Mutating a minibinder against a DUF7793 domain-containing protein

The target was a DUF7793 domain-containing protein from Bacteroidota.

Target sequence: MDASTTIETTGSIISKFDTEIIKIKFKNDAHVSLDEAIEIADSTIKVCGNQKFLLLIDATEIYGIMDPDAMDYFTNDERLVGLRMAQAMVVDNLPIRLFANIYMRVKKPAGEVKIFGNIDEAIAWLSELRHLVSKS

Starting binder sequence: NEEEEEEEEYYDSLEEEILEMLEEKMKEYGSEEEINKIFMGVMQVLLKYGPYSPEVEEILEEIKEIIEQ

Here is the predicted structure of the unmutated complex.
């Protein structure tokens, strides 16, 4: 029984980018509150089908931001912590990139974590980490 | 372009300075709760300036006050 490959939340679209990578694309005006972080976390679990995955967060072209308690919820959700082996966040706004880099460095989400200025670099980096979720 | 590269280097330098201060504080304190309070204060300063291109000196002064308290 196949899991859904695409789910739309209030401020995002969550989909399988490929077999190993799940993509979260934030809508341009997204403001992620705790309620939406819960929605995104639930949707990501559905899309990954309870299998280990690599996460690509596309936060390009946005002018919204995620509330700190929303970030903490998504970061620390036990279901995600056990399955999310690495995550790459793509941010093309320098103040938001600074915010995200500091958060990631201090909170140290489980798995490999890195921030990028463009999506191609993020995909290349995640591709180096596919062994973390590959079938044997 | 030269202006874009200078702005990026500027934010990289700001990031490095903030992280260095936070990491030094994290070594001083063993409590995750105390570190989280300082961190949340720093994040509130950054959120205050988030979509704008703020003055570094103002950001750094506010962050220093939070970290050094």
């Amino acid at each position: 029984m196949d899991a859904s490959t695409t789910i739309e939340t209030t401020g995002s679209i969550i989909s399988k980018f490929d077999t190993e990578i799940i993509k979260i694309k934030f809508k341009n005006d997204a403001h992620v509150s705790l309620d939406e972080a819960i929605e995104i976390a639930d949707s990501t679990i559905k899309v990954c089908g309870n299998q280990k995955f690599l996460l690509l967060i596309d936060a390009t072209e946005i002018y919204g931001i995620m509330d700190p308690d929303a970030m903490d919820y998504f970061t620390n959700d036990e279901r995600l912590v056990g399955l999310r082996m690495a995550q790459a966040m793509v941010v093309d706004n320098l103040p938001i990139r600074l915010f995200a880099n500091i958060y990631m460095r201090v909170k140290k989400p489980a798995g490999e974590v890195k921030i990028f200025g463009n999506i191609d670099e993020a995909i290349a980096w995640l591709s180096e980490l596919r062994h973390l979720v590959s079938k044997s | 372009n030269e202006e874009e590269e200078e702005e990026e280097e500027y934010y990289d330098s700001l990031e490095e300075e903030i992280l260095e201060m936070l990491e030094e504080k994290m070594k001083e304190y063993g409590s995750e709760e105390e570190i989280n309070k300082i961190f949340m204060g720093v994040m509130q300063v950054l959120l205050k300036y988030g979509p704008y291109s703020p003055e570094v000196e103002e950001i750094l002064e506010e962050i220093k006050e939070i970290i050094e308290q």

All structures and binding effects described here were computed, and none was measured.

The first design combined E7I, Y11H and E15S in the binder's first helix. E7 had touched target L94, Y11 had rested on target L94, P95 and L98, and E15 had contacted target L98 while hydrogen bonding to N101. The combination was predicted to be very damaging, and the starting sequence remained the parent. No reliable complex emerged. Smaller side chains at 11 and 15 may have left the target's nonpolar patch poorly covered.

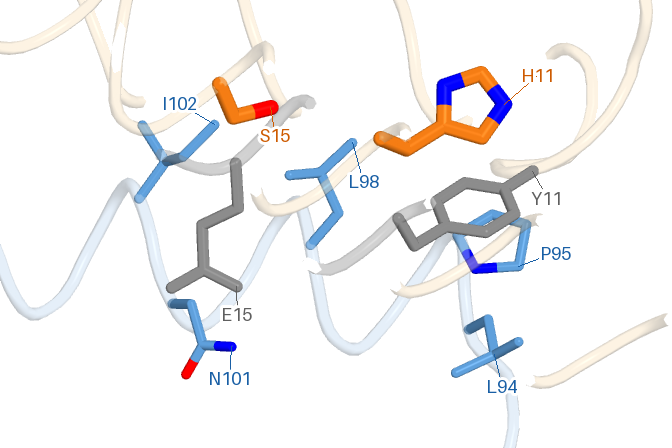
E15S and Y11H laid onto the parent's pose near target L94, P95, L98 and N101, with old side chains gray, new ones orange and target residues blue. Only one of the repeated predictions is pictured each time, with dashes for its possible hydrogen bonds; a bond that most other predictions lack is treated as absent in the text.

The second design carried L19T, E23Q and M26Q. Binder L19 had lain against target I102 and R105, E23 had formed a salt bridge with R105, and M26 had lacked a steady contact. This design was predicted to bind better and became the parent sequence. T19 still touched R105, Q23 hydrogen bonded to its backbone, and Q26 grazed target V106. Binder E15 and E16 now formed salt bridges with R105, and binder L22 reached V106. The gain plausibly came from this rearrangement around the arginine, though no single mutation could be credited.

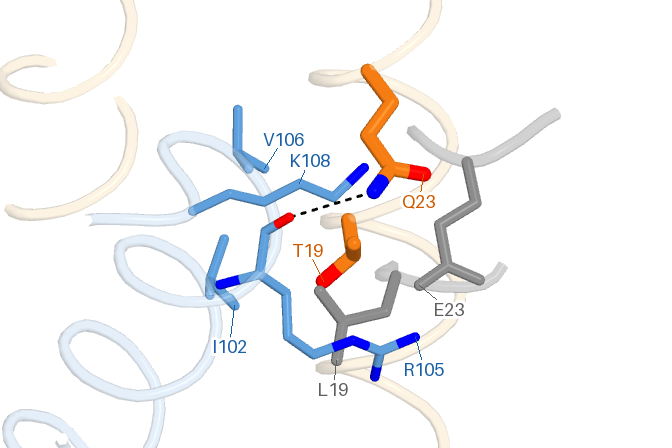
L19T and E23Q beside target I102, R105 and V106.

Next came E15D and M40N. Binder E15 had touched target L98 and N101 and paired with R105, while M40, in the second helix, had leaned on target D67 and P68. The pair was expected to hurt badly and was dropped. The binder could not be placed with confidence. Aspartate keeps the charge of glutamate but has less reach, and asparagine offers less nonpolar surface than methionine, so either could have been responsible.

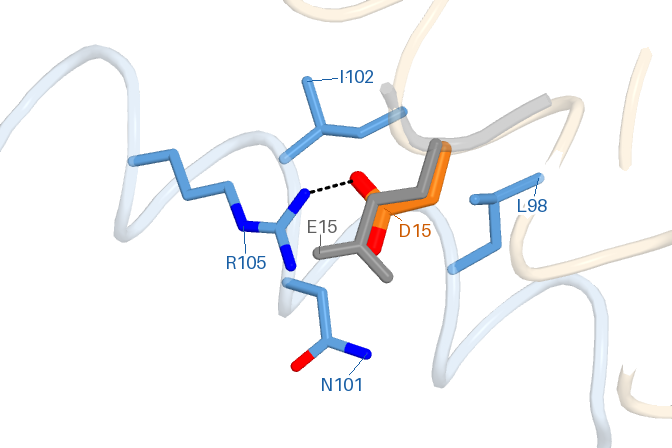
E15D near target L98, N101 and R105.

The fourth design introduced F39L and M43Q. Binder F39 had spread across target P68, F99, I102, Y103, V106 and K107, and M43 had touched target I65 and F99. The modelled interaction got stronger, and both mutations entered the parent sequence. L39 contacted only P68 and F99. Q43 kept the methionine's partners and added target M66, hydrogen bonding to its backbone, while binder M40 gained contact with I65. A smaller residue at 39 may have let the helix settle against the target loop, where a glutamine amide could satisfy an exposed backbone group.

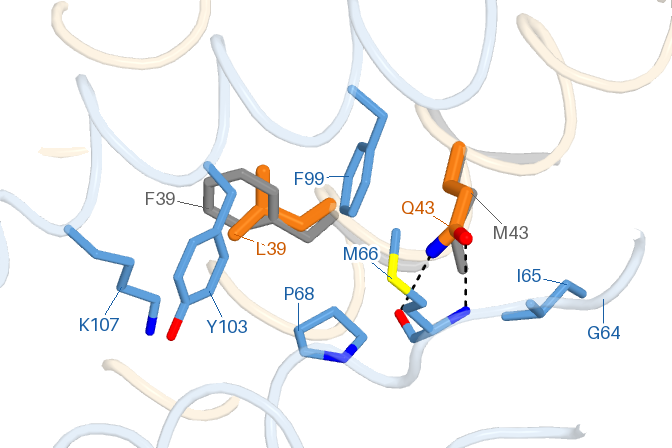
F39L and M43Q among target I65, M66, P68, F99 and Y103.

E32R, L39I and L46Q were then tested together. Binder E32 had paired with target K107 while lying near the like-charged D72, L39 had touched target P68 and F99, and L46 had covered target L98 and F99. Predicted binding was far worse, so the parent was retained. There was no dependable pose to inspect. A polar residue at 46 or a differently branched one at 39 might have spoiled the packing around F99, and the charge reversal could also have contributed.

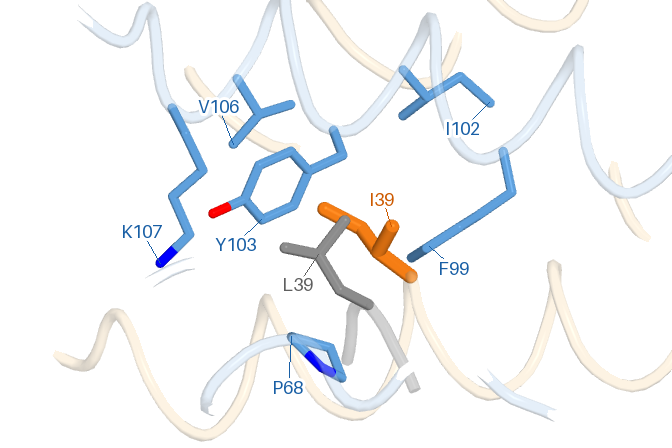
L39I laid onto the parent's pose near target P68, F99 and I102.

The sixth design paired Y11D with L46Y. In the parent, binder Y11 had rested on target L94 and L98, and L46 on L98 and F99. These mutations were predicted to weaken binding greatly and were discarded. D11 made no lasting contact, and Y46 touched target P95 and F99 but not L98. Binder Y10 gained a hydrogen bond to target N101 and L47 touched target I65, but binder E7, L14 and E16 lost their contacts with L94, L98 and R105, respectively. Uncovering the two target leucines was a likely cost.

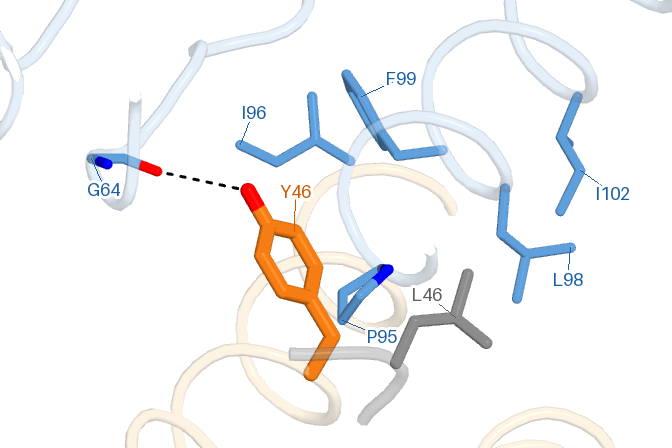
L46Y near target P95, L98 and F99.

Y11N and Q43E followed, replacing the binder tyrosine on target L94 and L98 and the glutamine that hydrogen bonded to the backbone of target M66. The design was predicted to bind much worse and was set aside. Its position on the target was uncertain. Asparagine would cover little of the leucines, and glutamate would put a charge beside target I65 and F99 while removing the amide's ability to donate a hydrogen bond.

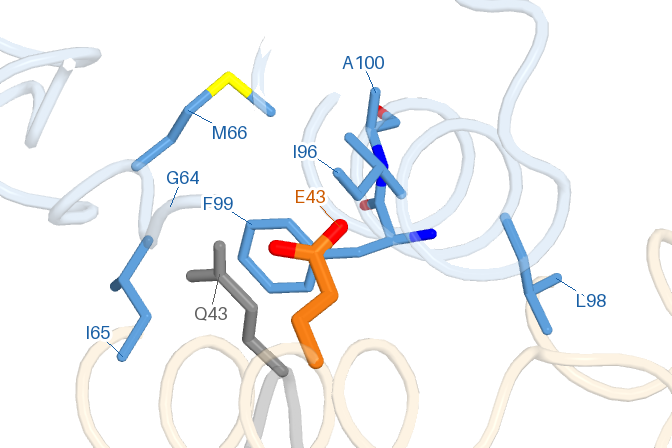
Q43E laid onto the parent's pose near target I65, M66 and F99.

The eighth design contained Y11E, N36T and Q43L. Binder Y11 and Q43 had the contacts just described, and N36 had touched target P68 and hydrogen bonded to D72 and K107. Together the mutations were expected to hurt severely, and none was kept. The prediction gave no convincing arrangement of the chains. Leucine cannot hydrogen bond through its side chain, threonine might not reach the partners of N36, and glutamate poorly mimics an aromatic ring, so the blame could not be assigned.

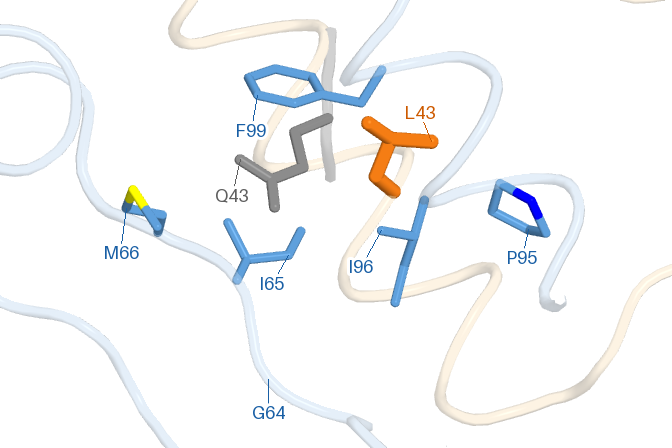
Q43L beside target I65, M66 and F99.

E32D alone shortened the binder glutamate that had paired with target K107 near D72. It was predicted to be tolerated, with no clear gain, and the parent stayed unchanged. D32 kept the salt bridge and no longer lay close to D72. Either acid apparently served at this position.

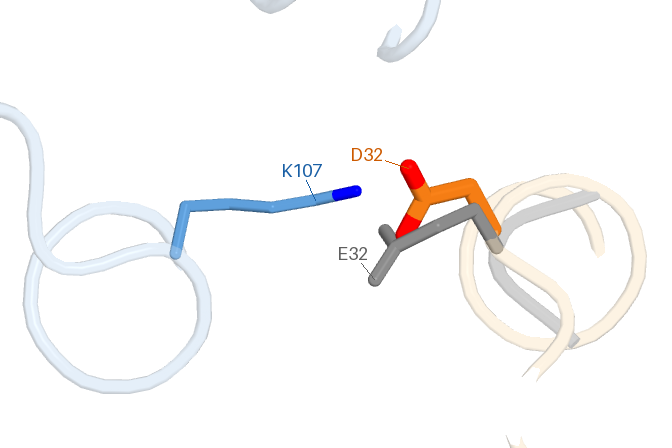
E32D beside target K107.

The tenth design made the single mutation L22I, where the binder leucine had touched target V106. This was predicted to be advantageous, and I22 joined the parent sequence. Isoleucine touched the same valine, so the contacts did not explain the gain. Its branch nearer the backbone may simply have fitted better.

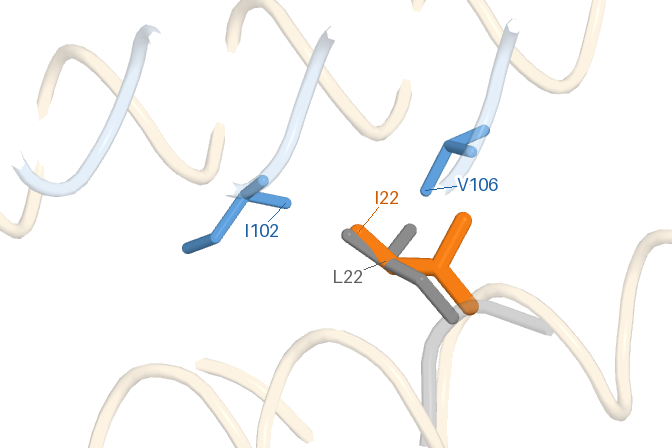
L22I near target I102 and V106.

M40K replaced the binder methionine that had lain along target I65, D67 and P68. The modelled interaction stayed about as strong, and the mutation was not adopted. K40 formed a salt bridge with D67 and still touched P68, but lost I65. The new charge pair may have just offset the lost nonpolar contact.

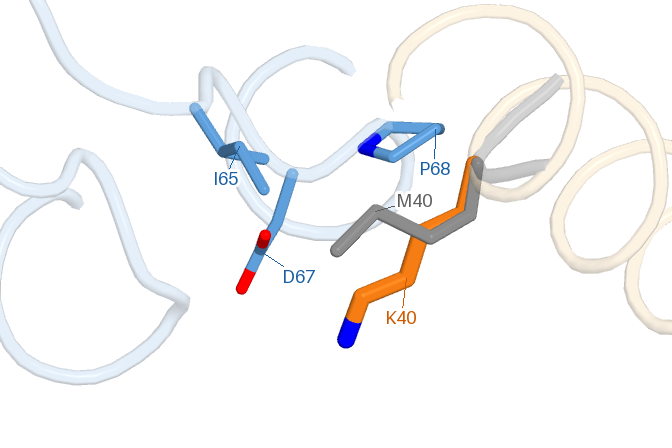
M40K beside target I65, D67 and P68.

The twelfth design combined Q44K with I67V, the latter in the binder's third helix. Neither original residue had steadily touched the target. The pair was expected neither to help nor to hurt and was not carried forward. K44 only brushed target I65 and V67 made no regular contact, consistent with positions outside the main interface.

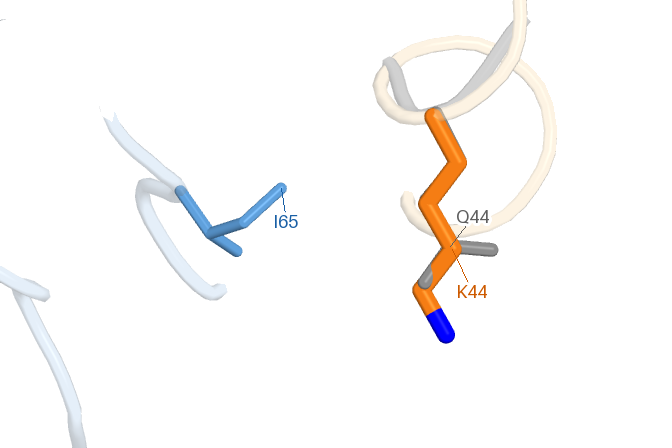
Q44K near target I65.

E15K, E16R and T19I came next. All of these binder positions had contacted target R105, the glutamates through salt bridges, and E15 had also touched target L98 and hydrogen bonded to N101. The modelled interaction got much weaker, leaving the parent in place. K15 retained only L98, R16 lost steady contact, and I19 touched target I102 and R105. Binder Q23 and Q26 lost their hydrogen bonds to the backbone of target R105 and V106, and E7 left target L94. Positive charges facing the arginine probably repelled it, although T19I was not tested separately.

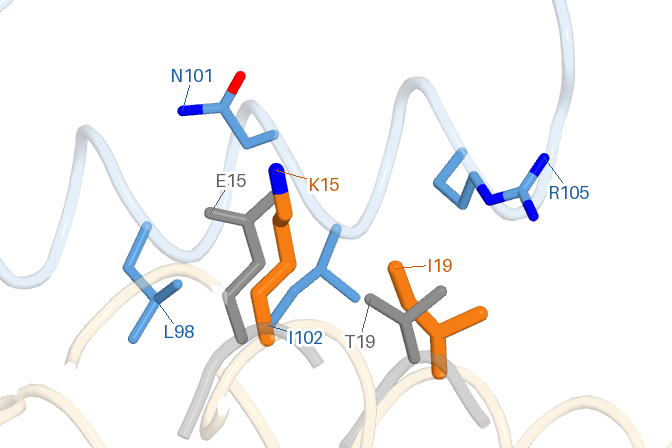
E15K and T19I near target L98, N101, I102 and R105.

The fourteenth design changed only N36K, removing the binder asparagine that had touched target P68 and hydrogen bonded to D72 and K107. It was predicted to be highly damaging and was rejected. No trustworthy binding geometry was found. An amide can both donate and accept hydrogen bonds, which suits a site between an acid and a base, whereas lysine is longer, only donates and might repel K107.

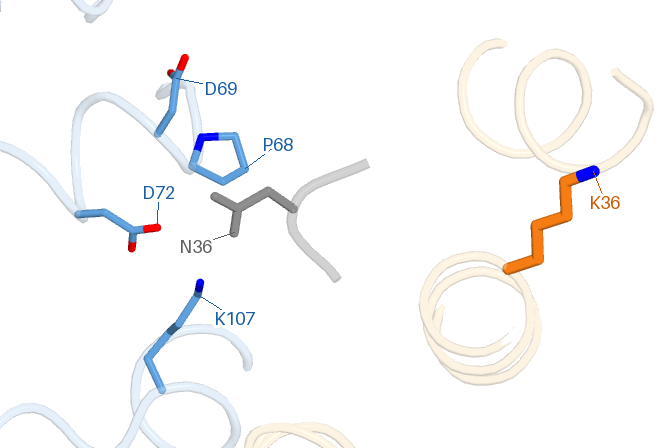
N36K laid onto the parent's pose near target P68, D72 and K107.

I18W enlarged the binder residue that had sat against target I102. This mutation was predicted to weaken binding sharply, and isoleucine was retained. W18 still touched I102, and binder L46 and P51 gained contact with target P95. Those contacts did not account for the loss, but the bulky ring may have shifted the binder's helices out of their best fit.

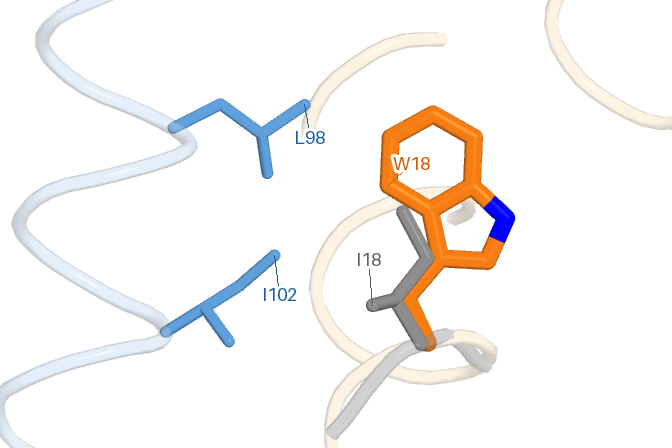
I18W beside target L98 and I102.

The sixteenth design brought together I18V, T19E and L39R. Binder I18 had touched target I102, T19 had touched target R105, and L39 had contacted target P68 and F99. It was predicted to bind far worse and was not kept. Its placement could not be resolved. A long, charged arginine at the nonpolar site by F99 was a plausible cause, though the other mutations may have shared in the effect.

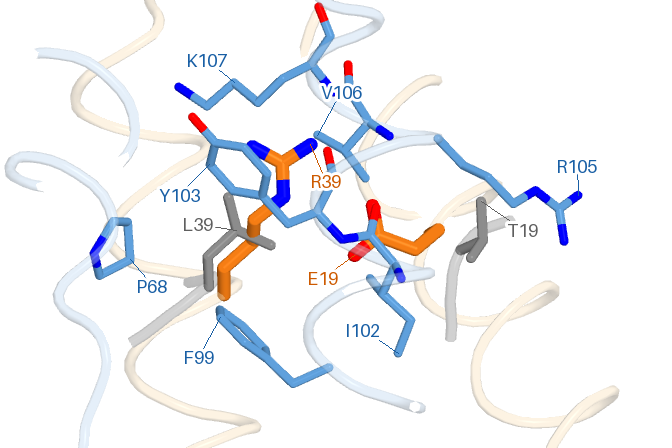
L39R and T19E laid onto the parent's pose near target P68, F99 and R105.

I18F was then combined with E32R. Binder I18 had rested on target I102, and in this parent E32 had lain near target D72 without a salt bridge to K107. The pair was expected to hurt greatly, and the parent again stood. F18 still touched I102 and R32 formed a salt bridge with D72, so the contacts alone looked favorable. The tryptophan result suggested that a ring at 18 was the problem, but E32R had now appeared in two poor designs and could not be cleared.

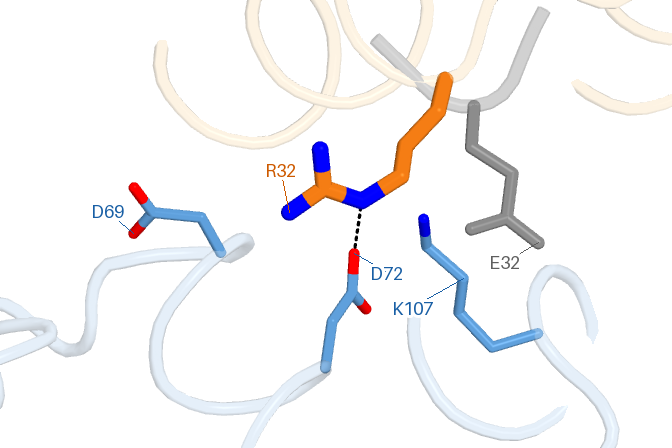
E32R near target D69, D72 and K107.

The best sequence was therefore the tenth design, carrying L19T, L22I, E23Q, M26Q, F39L and M43Q. It had a confidently modelled interface and was predicted to bind far better than the starting binder.

Final binder sequence: NEEEEEEEEYYDSLEEEITEMIQEKQKEYGSEEEINKILMGVQQVLLKYGPYSPEVEEILEEIKEIIEQ

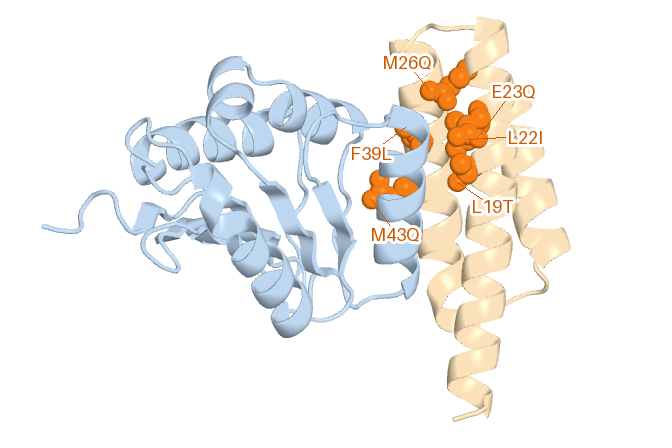
The final complex, with the target pale blue, the binder pale orange and side chains that differ from the start as orange spheres.

For this target, the predictions favored closely fitted nonpolar side chains along L94, L98, F99, I102 and V106. The binder supplied Y11, L14, I18, I22, L39 and L46, and the preference for isoleucine over tryptophan at 18 and over leucine at 22 was shown by single mutations. Around this strip, the predictions favored acids at binder 15 and 16 facing target R105, with a small threonine at 19. They also favored neutral amides: N36 between target D72 and K107, and Q23, Q26 and Q43 at the backbone of target R105, V106 and M66. Binder positions 32, 40 and 44 allowed some variation.

The clearest things to avoid were tryptophan at binder 18 and lysine at 36, each predicted to be very damaging alone. Evidence from combined mutations also argued against smaller or acidic replacements for Y11, positive charge facing target R105, and replacing L39, L46 or the amide of Q43.